The target is a LytTR-family two-component transcriptional regulator from Bacteroidota.

Target sequence: MTPKFRCLLIDDEPPALEVLRTYIATLPTLEVVGECHHALAAFEFLRQHPVDLLFLDIQMPRLLGTEFLKALPNPPRVIFTTAHRDYAVEGFELGAVDYLLKPYSLERFLRAVHKVLDLEHRHTPAHGRKESLHAADERFLYVRADRKMVKVMVDEIQYIESLKDYVKIVTSKQVITKQTITALEEMLPEEDFMRIHRSFIVSVKKIDSYSQHAVFMGKTELPVGPLYKQEIMKRLNKVGVNDATP

Starting minibinder: HDNRKEKKEIMNEIIELLEEFAKSSGGEIDKDEVEMLKRILRAGVEEPDESALRFIAVFLKQLKKENDGEDEELDEILDKMEELIEELRALQ

Modelled complex:
């Protein structure tokens, strides 16, 4: 069993804590180990319990979350929550992984958590990481499928297809999730994935060949949409020199 | 070598000032907050690491900011506590 990220939730508002509990419950890699309503209780908790990820409200009673973070020795990874954009700049300067402007969607929450999980997997070789198949195996997304959250390894994704109200994520198998293709596009690394059609996103590294009208991946042929042709040719021609003429 | 006794005396003075502040502030800091601060302070004296005293210093600075000079007596109590916290940190 993979060790879970131990999460501490710090917010003085019960509805905000309920949102976090609900969203975290959809993720088998996260575990809520405590909830605190203010900085003093949070500090005591952190001295006594191991915590890997901190969800920290900025506008807490008495002490701003940013000031609380400054006072912590060796803090865990932090995602701030806030009702006001004004605090986001200071949060990033303190090294927070992300910030969530209330109210936030499950999609936005998952993107923030994905950054934490991605950074944890890359931590040791992050600065020297090259595009290698072995290093890339550590990146993943969680998507809801069949009433569960399913882990999808980014480097295993071949392409994504829109199916009306759902999208199909194609790896060595298929995962179907209720999301928009645009939402998934936002969750995927821009350097590794490319939208080629209103209905398709492809892994750039897994393209075998291409033309103005199609991208080929093994036996699979995917159409290039008319509105996407110029950007795709611009991007793919940067990589290859033996491109076919139109 | 004898710093343990001196630290304990300073800690006790800070505790007395925390209780005085709570009484004088008319509920600006509640009983639960006082008890948690006492526990954190005791831990910071018993375990000589900077984290607990640093946190208390940050918290006291915030209380002083919230008072904003409105009550000179409370401001003097906070100033004295901050001074004593720095004396404890210097002994650590």
């Amino acid at each position: 069993m993979t060790p879970k990220f131990r999460c501490l939730l710090i917010d003085d508002e019960p509805p905000a804590l309920e949102v976090l509990r609900t969203y975290i419950a959809t993720l088998p890699t996260l575990e809520v180990v405590g909830e605190c309503h203010h900085a003093l209780a949070a500090f005591e908790f952190l001295r006594q319990h191991p915590v890997d990820l901190l969800f920290l409200d900025i506008q807490m009673p008495r002490l701003l979350g940013t000031e609380f973070l400054k006072a912590l020795p060796n803090p865990p990874r932090v995602i701030f929550t806030t009702a006001h954009r004004d605090y986001a700049v200071e949060g990033f300067e303190l090294g927070a992984v992300d910030y969530l402007l209330k109210p936030y969607s499950l999609e936005r929450f998952l993107r923030a958590v994905h950054k934490v999980l991605d950074l944890e997997h890359r931590h040791t070789p992050a600065h020297g990481r090259k595009e290698s198949l072995h290093a890339a195996d550590e990146r993943f997304l969680y998507v809801r499928a069949d009433r569960k959250m399913v882990k999808v390894m980014v480097d295993e994704i071949q392409y994504i297809e829109s199916l009306k109200d759902y999208v199909k994520i194609v790896t060595s198998k298929q995962v179907i999730t209720k999301q928009t293709i645009t939402a998934l596009e936002e969750m995927l690394p821009e350097e590794d994935f490319m939208r080629i059609h209103r209905s398709f996103i492809v892994s750039v590294k897994k393209i075998d060949s291409y033309s103005q009208h199609a991208v080929f991946m093994g036996k699979t042929e995917l159409p290039v949409g008319p509105l996407y042709k110029q950007e795709i040719m611009k991007r793919l021609n940067k990589v290859g020199v033996n491109d076919a003429t139109p | 070598h004898d710093n343990r006794k001196e630290k304990k005396e300073i800690m006790n003075e800070i505790i007395e000032l925390l209780e005085e502040f709570a009484k004088s502030s008319g509920g600006e800091i509640d009983k639960d907050e006082v008890e948690m601060l006492k526990r954190i302070l005791r831990a910071g004296v018993e375990e000589p690491d900077e984290s607990a005293l640093r946190f208390i210093a940050v918290f006291l600075k915030q209380l002083k900011k919230e008072n904003d000079g409105e009550d000179e007596e409370l401001d003097e109590i906070l100033d004295k506590m901050e001074e004593l916290i720095e004396e404890l940190r210097a002994l650590q």

None of these binders has been made or tested, so every structure and binding effect here is a prediction.

## S51F/V58L/F59D

If the starting binder, our first working design, acquires S51F/V58L/F59D, which way does predicted binding move? Sharply downward.

Binder F59 lies against target L40 and R62. Aspartate forms a salt bridge with that arginine but gives up the leucine, while binder L58 loses valine's close fit against target L63 and A71. The new F51 reaches target L72, which apparently cannot make up for the lost nonpolar contact.

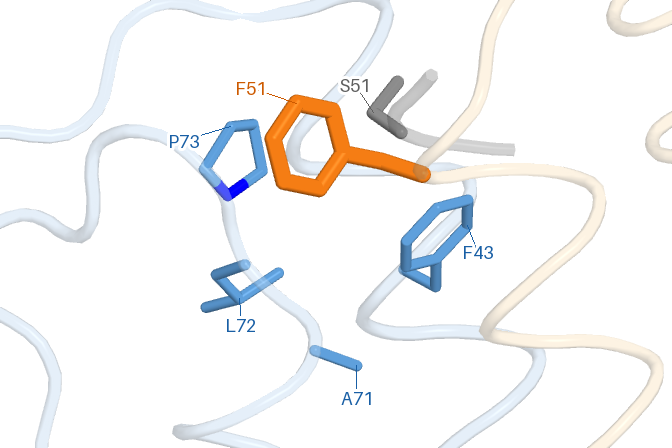
S51F beside target F43, A71, L72 and P73, with the old side chain in gray, the new one in orange and target residues in blue. Throughout, dashed lines are the polar contacts of just the one model drawn; only those that persist from model to model count as bonds in the text.

## E28Y/A52W/E66Y

Is it true that E28Y/A52W/E66Y leaves predicted binding weaker than the working design's? Yes, far weaker.

The tryptophan keeps alanine's contact with target F43 and adds R47, and binder Y28 retains a backbone hydrogen bond to target R62. Binder Y66, however, loses the salt bridge to R62 and finds no steady partner. That loss or the added bulk could be responsible.

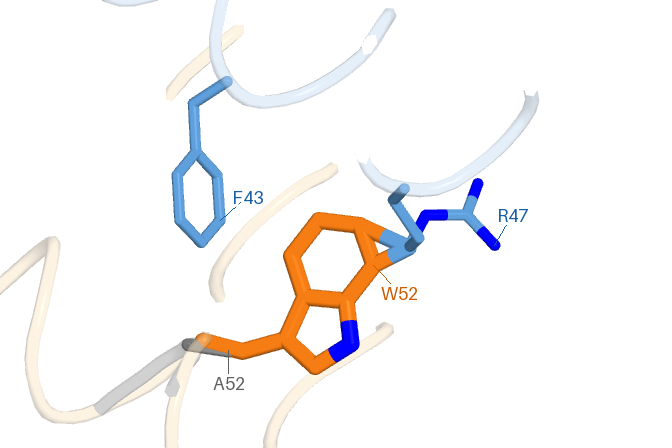
A52W beside target F43 and R47.

## E28Y/R39K/F59E

Does E28Y/R39K/F59E raise predicted binding? No, it lowers it greatly.

The variant cannot be placed reliably on the target, so its contacts are unknown. Lysine keeps the positive charge that binder R39 offers target E44. F59E looks more disruptive, since it puts a charge where an aromatic ring covers target L40.

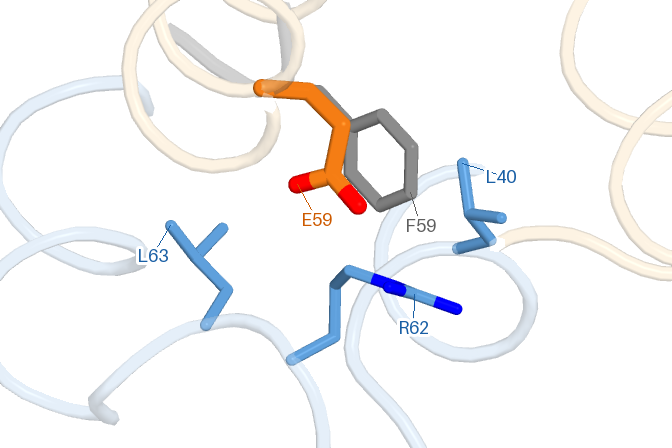
F59E near target L40, R62 and L63, with the variant laid onto the working design's pose.

## L37A/I40A/S51D/F59I

Suppose the working design takes on L37A/I40A/S51D/F59I: where does binding go? It is predicted to fall a long way.

Three hydrophobic side chains shrink together. Binder A37 still meets target L40, but A40 loses target E44, and I59 trades target R62 for L63. Binder D51 stays against target P73. A thinner hydrophobic face plausibly fits less snugly, though no single substitution can be blamed.

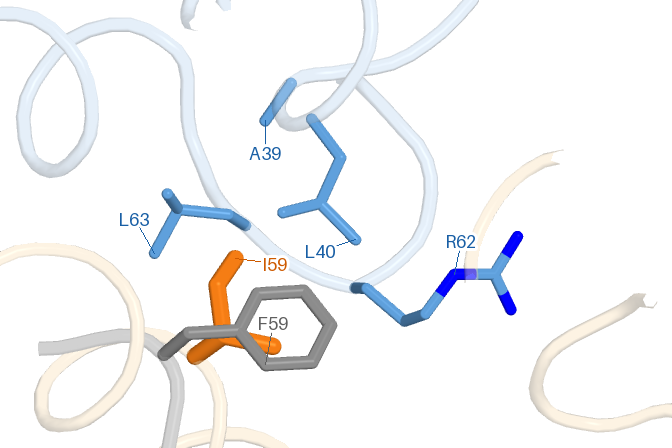
F59I among target A39, L40, R62 and L63.

## E28W/I40H/E47Y

With E28W/I40H/E47Y, the binder is expected to hold the target less well: true or false? True, and by a wide margin.

Binder loop residue E47 pairs with target R47, and tyrosine removes that salt bridge without a lasting replacement. Binder H40 still sits against target F43 and E44, but is more polar than isoleucine and may suit the phenylalanine less. Binder W28 preserves the backbone bond to target R62.

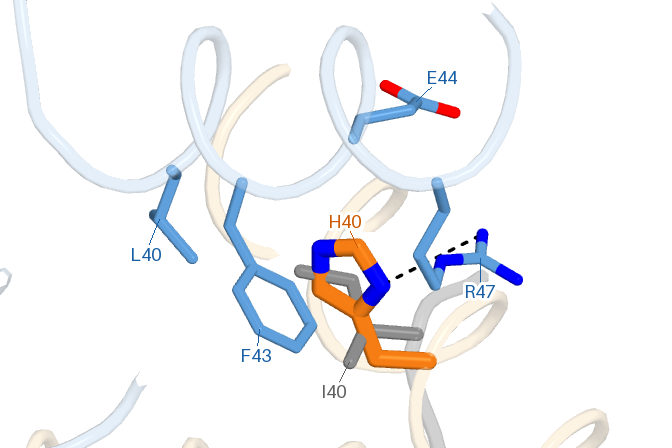
I40H beside target L40, F43, E44 and R47.

## I29L/F59Y/L63F

Can I29L/F59Y/L63F improve computed binding? No, it plainly weakens it.

The substituted residues keep their partners: binder Y59 meets target L40 and R62, binder F63 rests on that arginine, and L29 only grazes it. Nearby, binder E66 loses its salt bridge to R62. The larger rings may disturb the fit around the arginine.

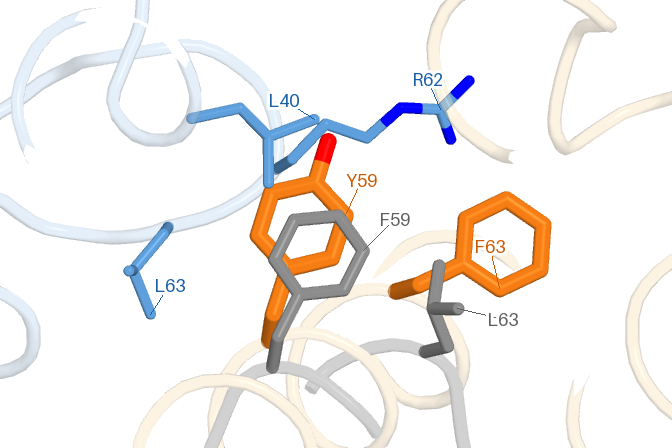
F59Y and L63F around target L40, R62 and L63.

## E28K/M36S/V58I

Were the working design to gain E28K/M36S/V58I, how would binding shift? Hardly at all, by prediction, so the starting sequence stays.

Binder M36, on helix 2, spreads across target H38, L40 and A41. Serine keeps only L40 of these but adds a hydrogen bond to target E44. Binder I58 retains target A71 and loses target L63, which binder F55 picks up, while K28 keeps its backbone bond. The gains and losses may cancel.

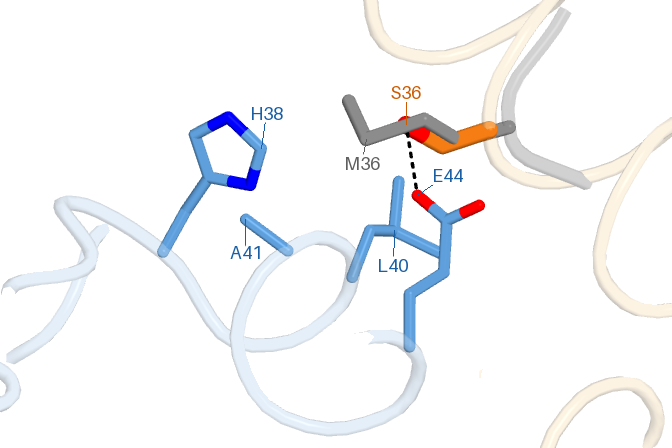
M36S near target H38, L40, A41 and E44.

## K5P/E50D/Q62S/E66Q

Is it true that K5P/E50D/Q62S/E66Q weakens predicted binding? No, it strengthens it, and this variant becomes the working design.

On helix 3, binder Q66 exchanges a salt bridge with target R62 for a hydrogen bond to its backbone, and also rests against that residue. The smaller S62 keeps glutamine's bond to the same backbone and its contact with target L63. Binder F55 and F59 now reach that leucine too, suggesting a closer fit along the target loop. Binder positions 5 and 50 have no steady target contact before or after, but their contribution cannot be ruled out.

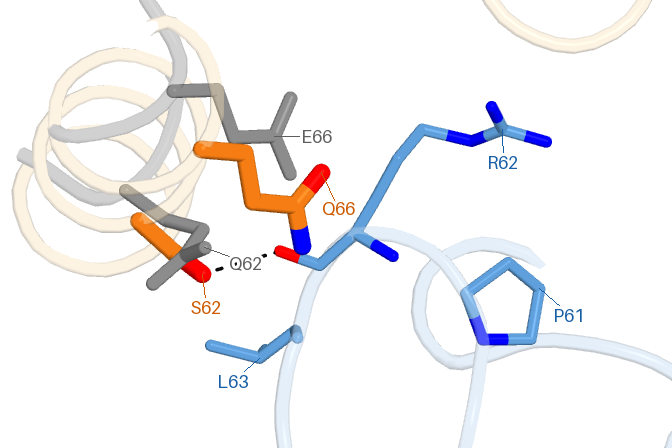
Q62S and E66Q alongside target P61, R62 and L63.

## E47K/F59S/S62W/Q66D

Does E47K/F59S/S62W/Q66D strengthen modelled binding? No, it causes a steep drop.

No dependable bound structure emerges, so only the old contacts offer clues. Lysine reverses the charge that pairs with target R47, serine removes the ring covering target L40, R62 and L63, and tryptophan adds bulk where a small residue meets the target backbone. Aspartate also lacks glutamine's hydrogen-bond-donating amide.

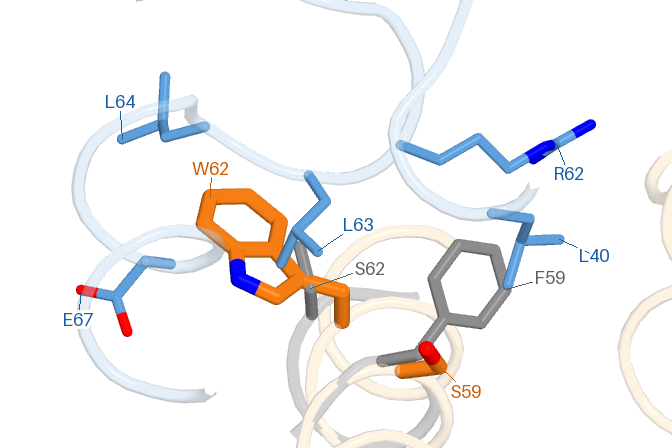
S62W and F59S near target L40, R62, L63, L64 and E67.

## R54Q/F55Y/Q66S

If R54Q/F55Y/Q66S enters the working design, which way does predicted binding go? Far down.

In the working design, binder R54 and Q66 hydrogen-bond to the target backbone at A71 and R62, while binder F55 nestles among target A39, L40, F43, L63 and F68. Shorter side chains might miss those bonds, and a hydroxyl could be costly in that oily patch. The variant's position is too uncertain to confirm either idea.

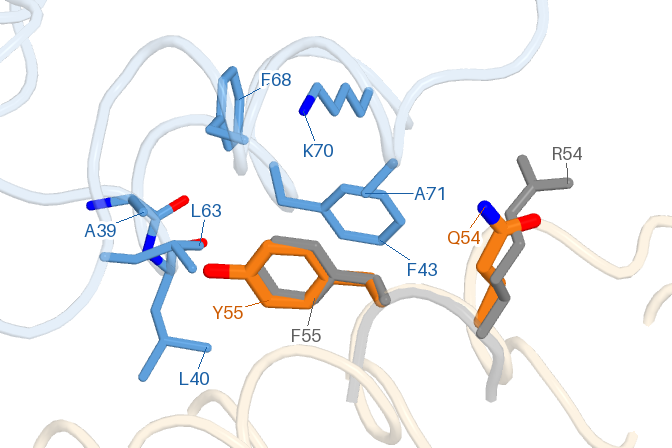
F55Y and R54Q with target A39, L40, F43, L63, F68, K70 and A71.

## E28W/M36N/F55Y

E28W/M36N/F55Y costs the binder predicted affinity: true or false? True, and the cost is large.

Binder Y55 hydrogen-bonds to the backbone of target L40 but loses A39. Binder N36 keeps only target L40 from methionine's broad footprint, binder E33 and L37 slip off that leucine, and W28 holds its backbone bond. Accommodating the hydroxyl may unsettle the surrounding packing more than its new bond repays.

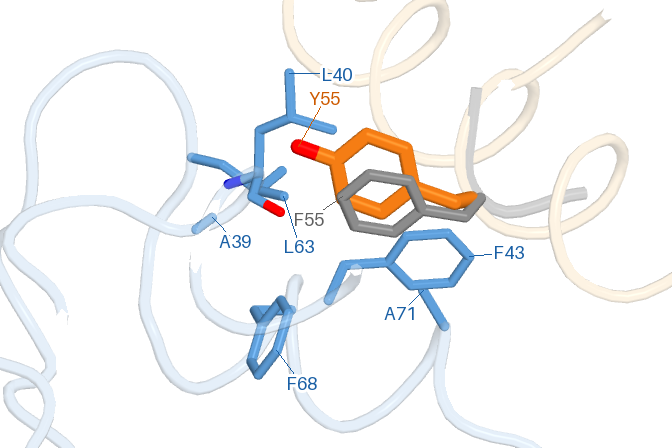
F55Y among target A39, L40, F43, L63, F68 and A71.

## R4M/M36E/S51P/F59V

Is R4M/M36E/S51P/F59V expected to boost binding? No, the prediction is much worse.

Binder V59 reaches target L40 but no longer R62 or L63, and binder E36 loses target H38 and E44. The salt bridges from binder R39 and E47 also vanish, although D49 now pairs with target R47. Binder P51 still meets target P73 and M4 stays off the interface, which makes positions 36 and 59 the likelier causes.

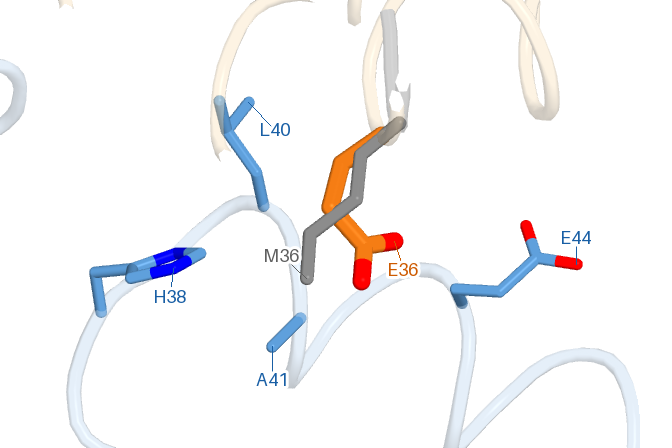
M36E beside target H38, L40, A41 and E44.

## E33D/R54M/F59I

Imagine the working design with E33D/R54M/F59I: where does computed binding head? Steeply downward.

There is no trustworthy pose to inspect. Binder E33 normally touches target L40 and forms a salt bridge with R62, and aspartate offers the same charge with less reach. Methionine cannot donate arginine's hydrogen bond to target A71, and isoleucine lacks phenylalanine's broad face. Any of these could contribute.

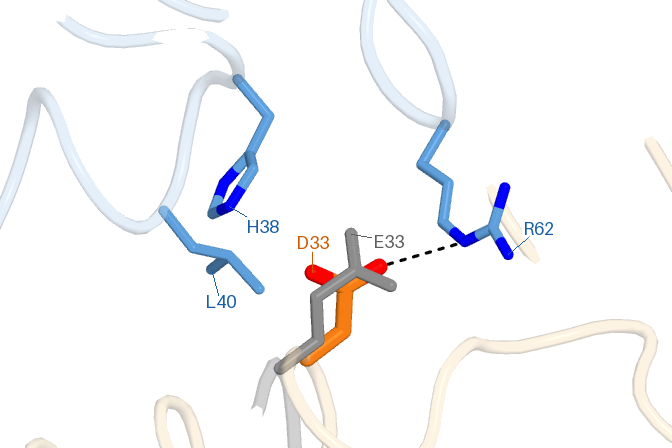
E33D near target H38, L40 and R62.

## I29V/I40R/A43P/E47H

Is it true that predicted binding suffers with I29V/I40R/A43P/E47H? Yes, severely.

Binder R40 gains a salt bridge to target E44, but abandons target F43 and brings its positive charge close to target R47. Binder H47 loses the bridge to that arginine, although D49 forms one. Binder V29 stays against target R62, while proline at position 43 may distort helix 2. One favorable charge pair seems unable to offset these costs.

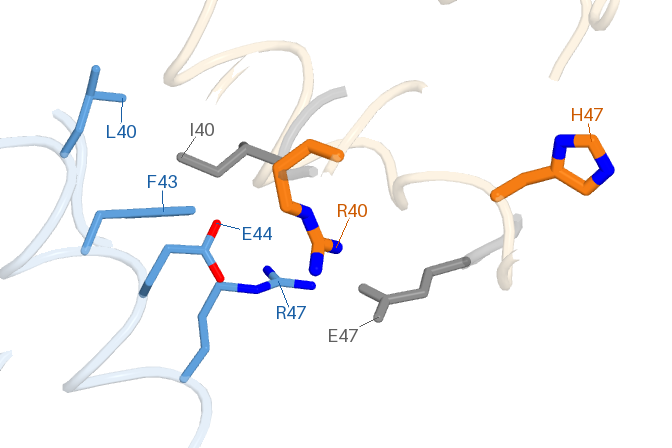
I40R and E47H facing target L40, F43, E44 and R47.

## E33A/L63I/Q66S

Does E33A/L63I/Q66S lift predicted affinity? No, it clearly reduces it.

All three positions surround target R62. Alanine removes a salt bridge to it and scarcely reaches target L40, while serine loses glutamine's hydrogen bond to the arginine's backbone. Of the three, only binder I63 stays in close contact, so the decline probably reflects a looser hold on R62.

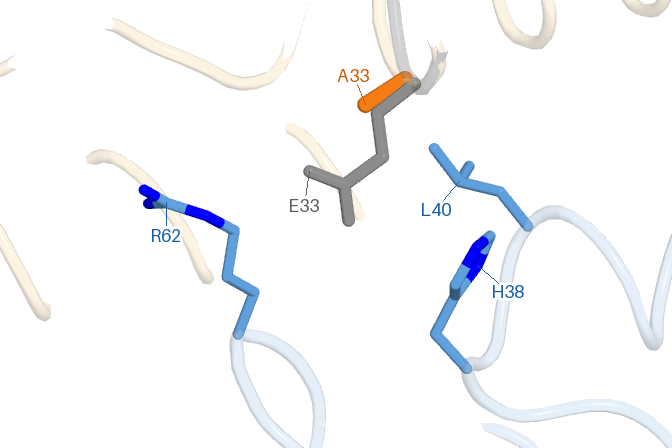
E33A beside target H38, L40 and R62.

## E28K/M36S/A52P

If the working design picks up E28K/M36S/A52P, which way does predicted binding move? Upward, and all three substitutions are carried forward.

Binder S36 again trades methionine's broad coverage for a hydrogen bond to target E44 while keeping L40. Its neighbors add contacts: binder E33 with target H38, R39 with target E44, and I40 with target L40. Binder K28 keeps its backbone bond, and P52 only brushes target F43 and R47.

E28K/M36S made little difference alongside V58I in the starting binder. The gain here could come from proline steadying the start of helix 3, from keeping V58, or from the substitutions adopted in between.

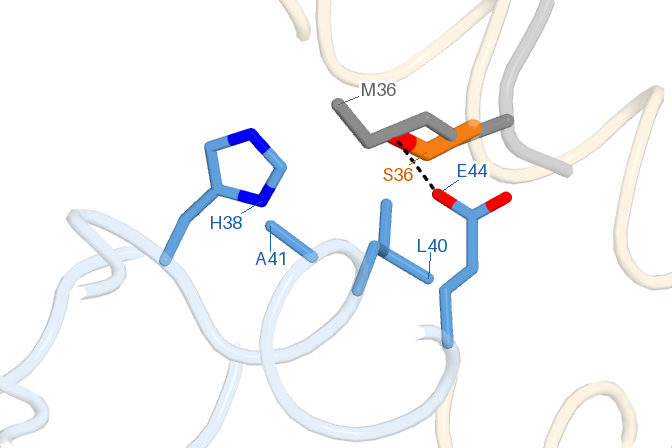
M36S with target H38, L40, A41 and E44.

## K28Q/F55L/L63Y

K28Q/F55L/L63Y falls short of the working design in modelled binding: true or false? True, it falls far short.

Binder F55 touches target A39, L40, F43, L63, F68 and A71, whereas leucine reaches only F43. Binder Q28 and Y63 preserve their contacts with target R62. The lost ring is the likeliest explanation, suggesting that this patch needs size and shape as well as hydrophobicity.

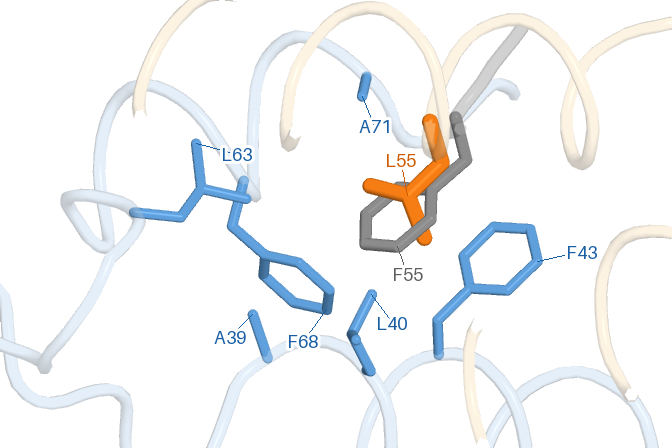
F55L among target A39, L40, F43, L63, F68 and A71.

## I29V/D32E/E33Q/I40M

Will I29V/D32E/E33Q/I40M increase predicted binding? No, it cuts it substantially.

Neutral binder Q33 keeps target L40 but loses H38 and the salt bridge to R62. Binder M40 retains target L40 and F43 but loses E44, and binder positions 29 and 32 remain marginal contacts. The missing charge is a plausible cause, perhaps compounded by methionine's different shape.

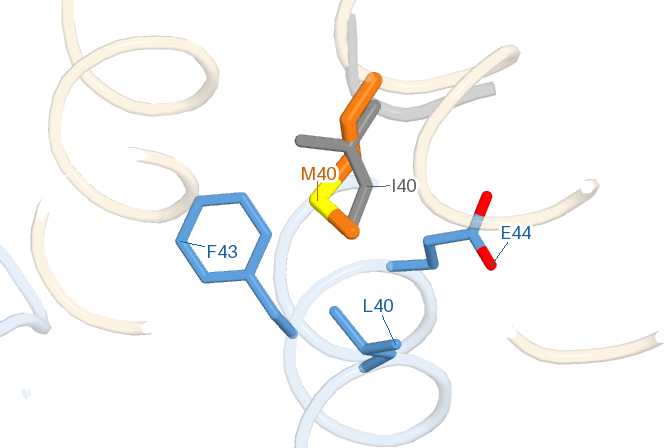
I40M beside target L40, F43 and E44.

## What the target wants

The best design overall carries K5P/E28K/M36S/E50D/A52P/Q62S/E66Q, and its interface is predicted with confidence.

Final sequence: HDNRPEKKEIMNEIIELLEEFAKSSGGKIDKDEVESLKRILRAGVEEPDDSPLRFIAVFLKSLKKQNDGEDEELDEILDKMEELIEELRALQ

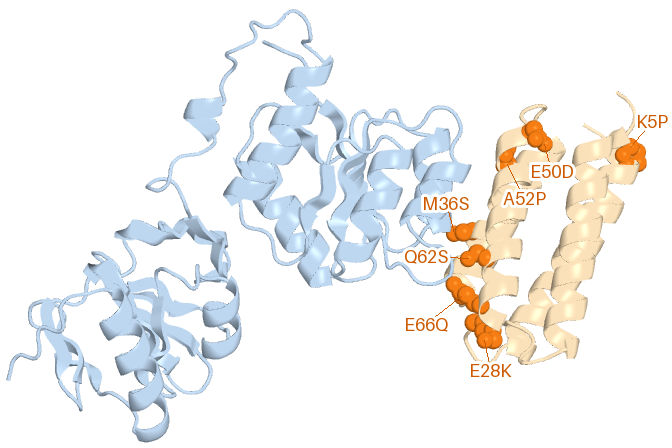
The final complex, with the target in pale blue, the binder in pale orange and side chains that differ from the start as orange spheres.

The predictions favor a hydrophobic center built on binder F55 and F59, supported by L37, I40 and V58, covering the target patch around L40, F43, L63, F68 and A71. Every variant replacing binder F55, F59 or I40 fares worse, although each also carries other substitutions.

Around that center, they favor charges with suitable reach: binder E33 for target R62, binder R39 for target E44, and binder E47 and D49 for target R47. Neutral hydrogen-bonding side chains complete the rim, with binder S36 facing target E44, and binder S62 and Q66 meeting the backbone of target R62. Binder position 28 bonds through its backbone and keeps that contact with varied side chains.

The predictions argue against shrinking the two central phenylalanines or making them polar, shortening or neutralizing binder E33, placing positive charge near target R47, and adding bulky rings around target R62. A new salt bridge or hydrogen bond does not rescue any variant here that gives up central packing.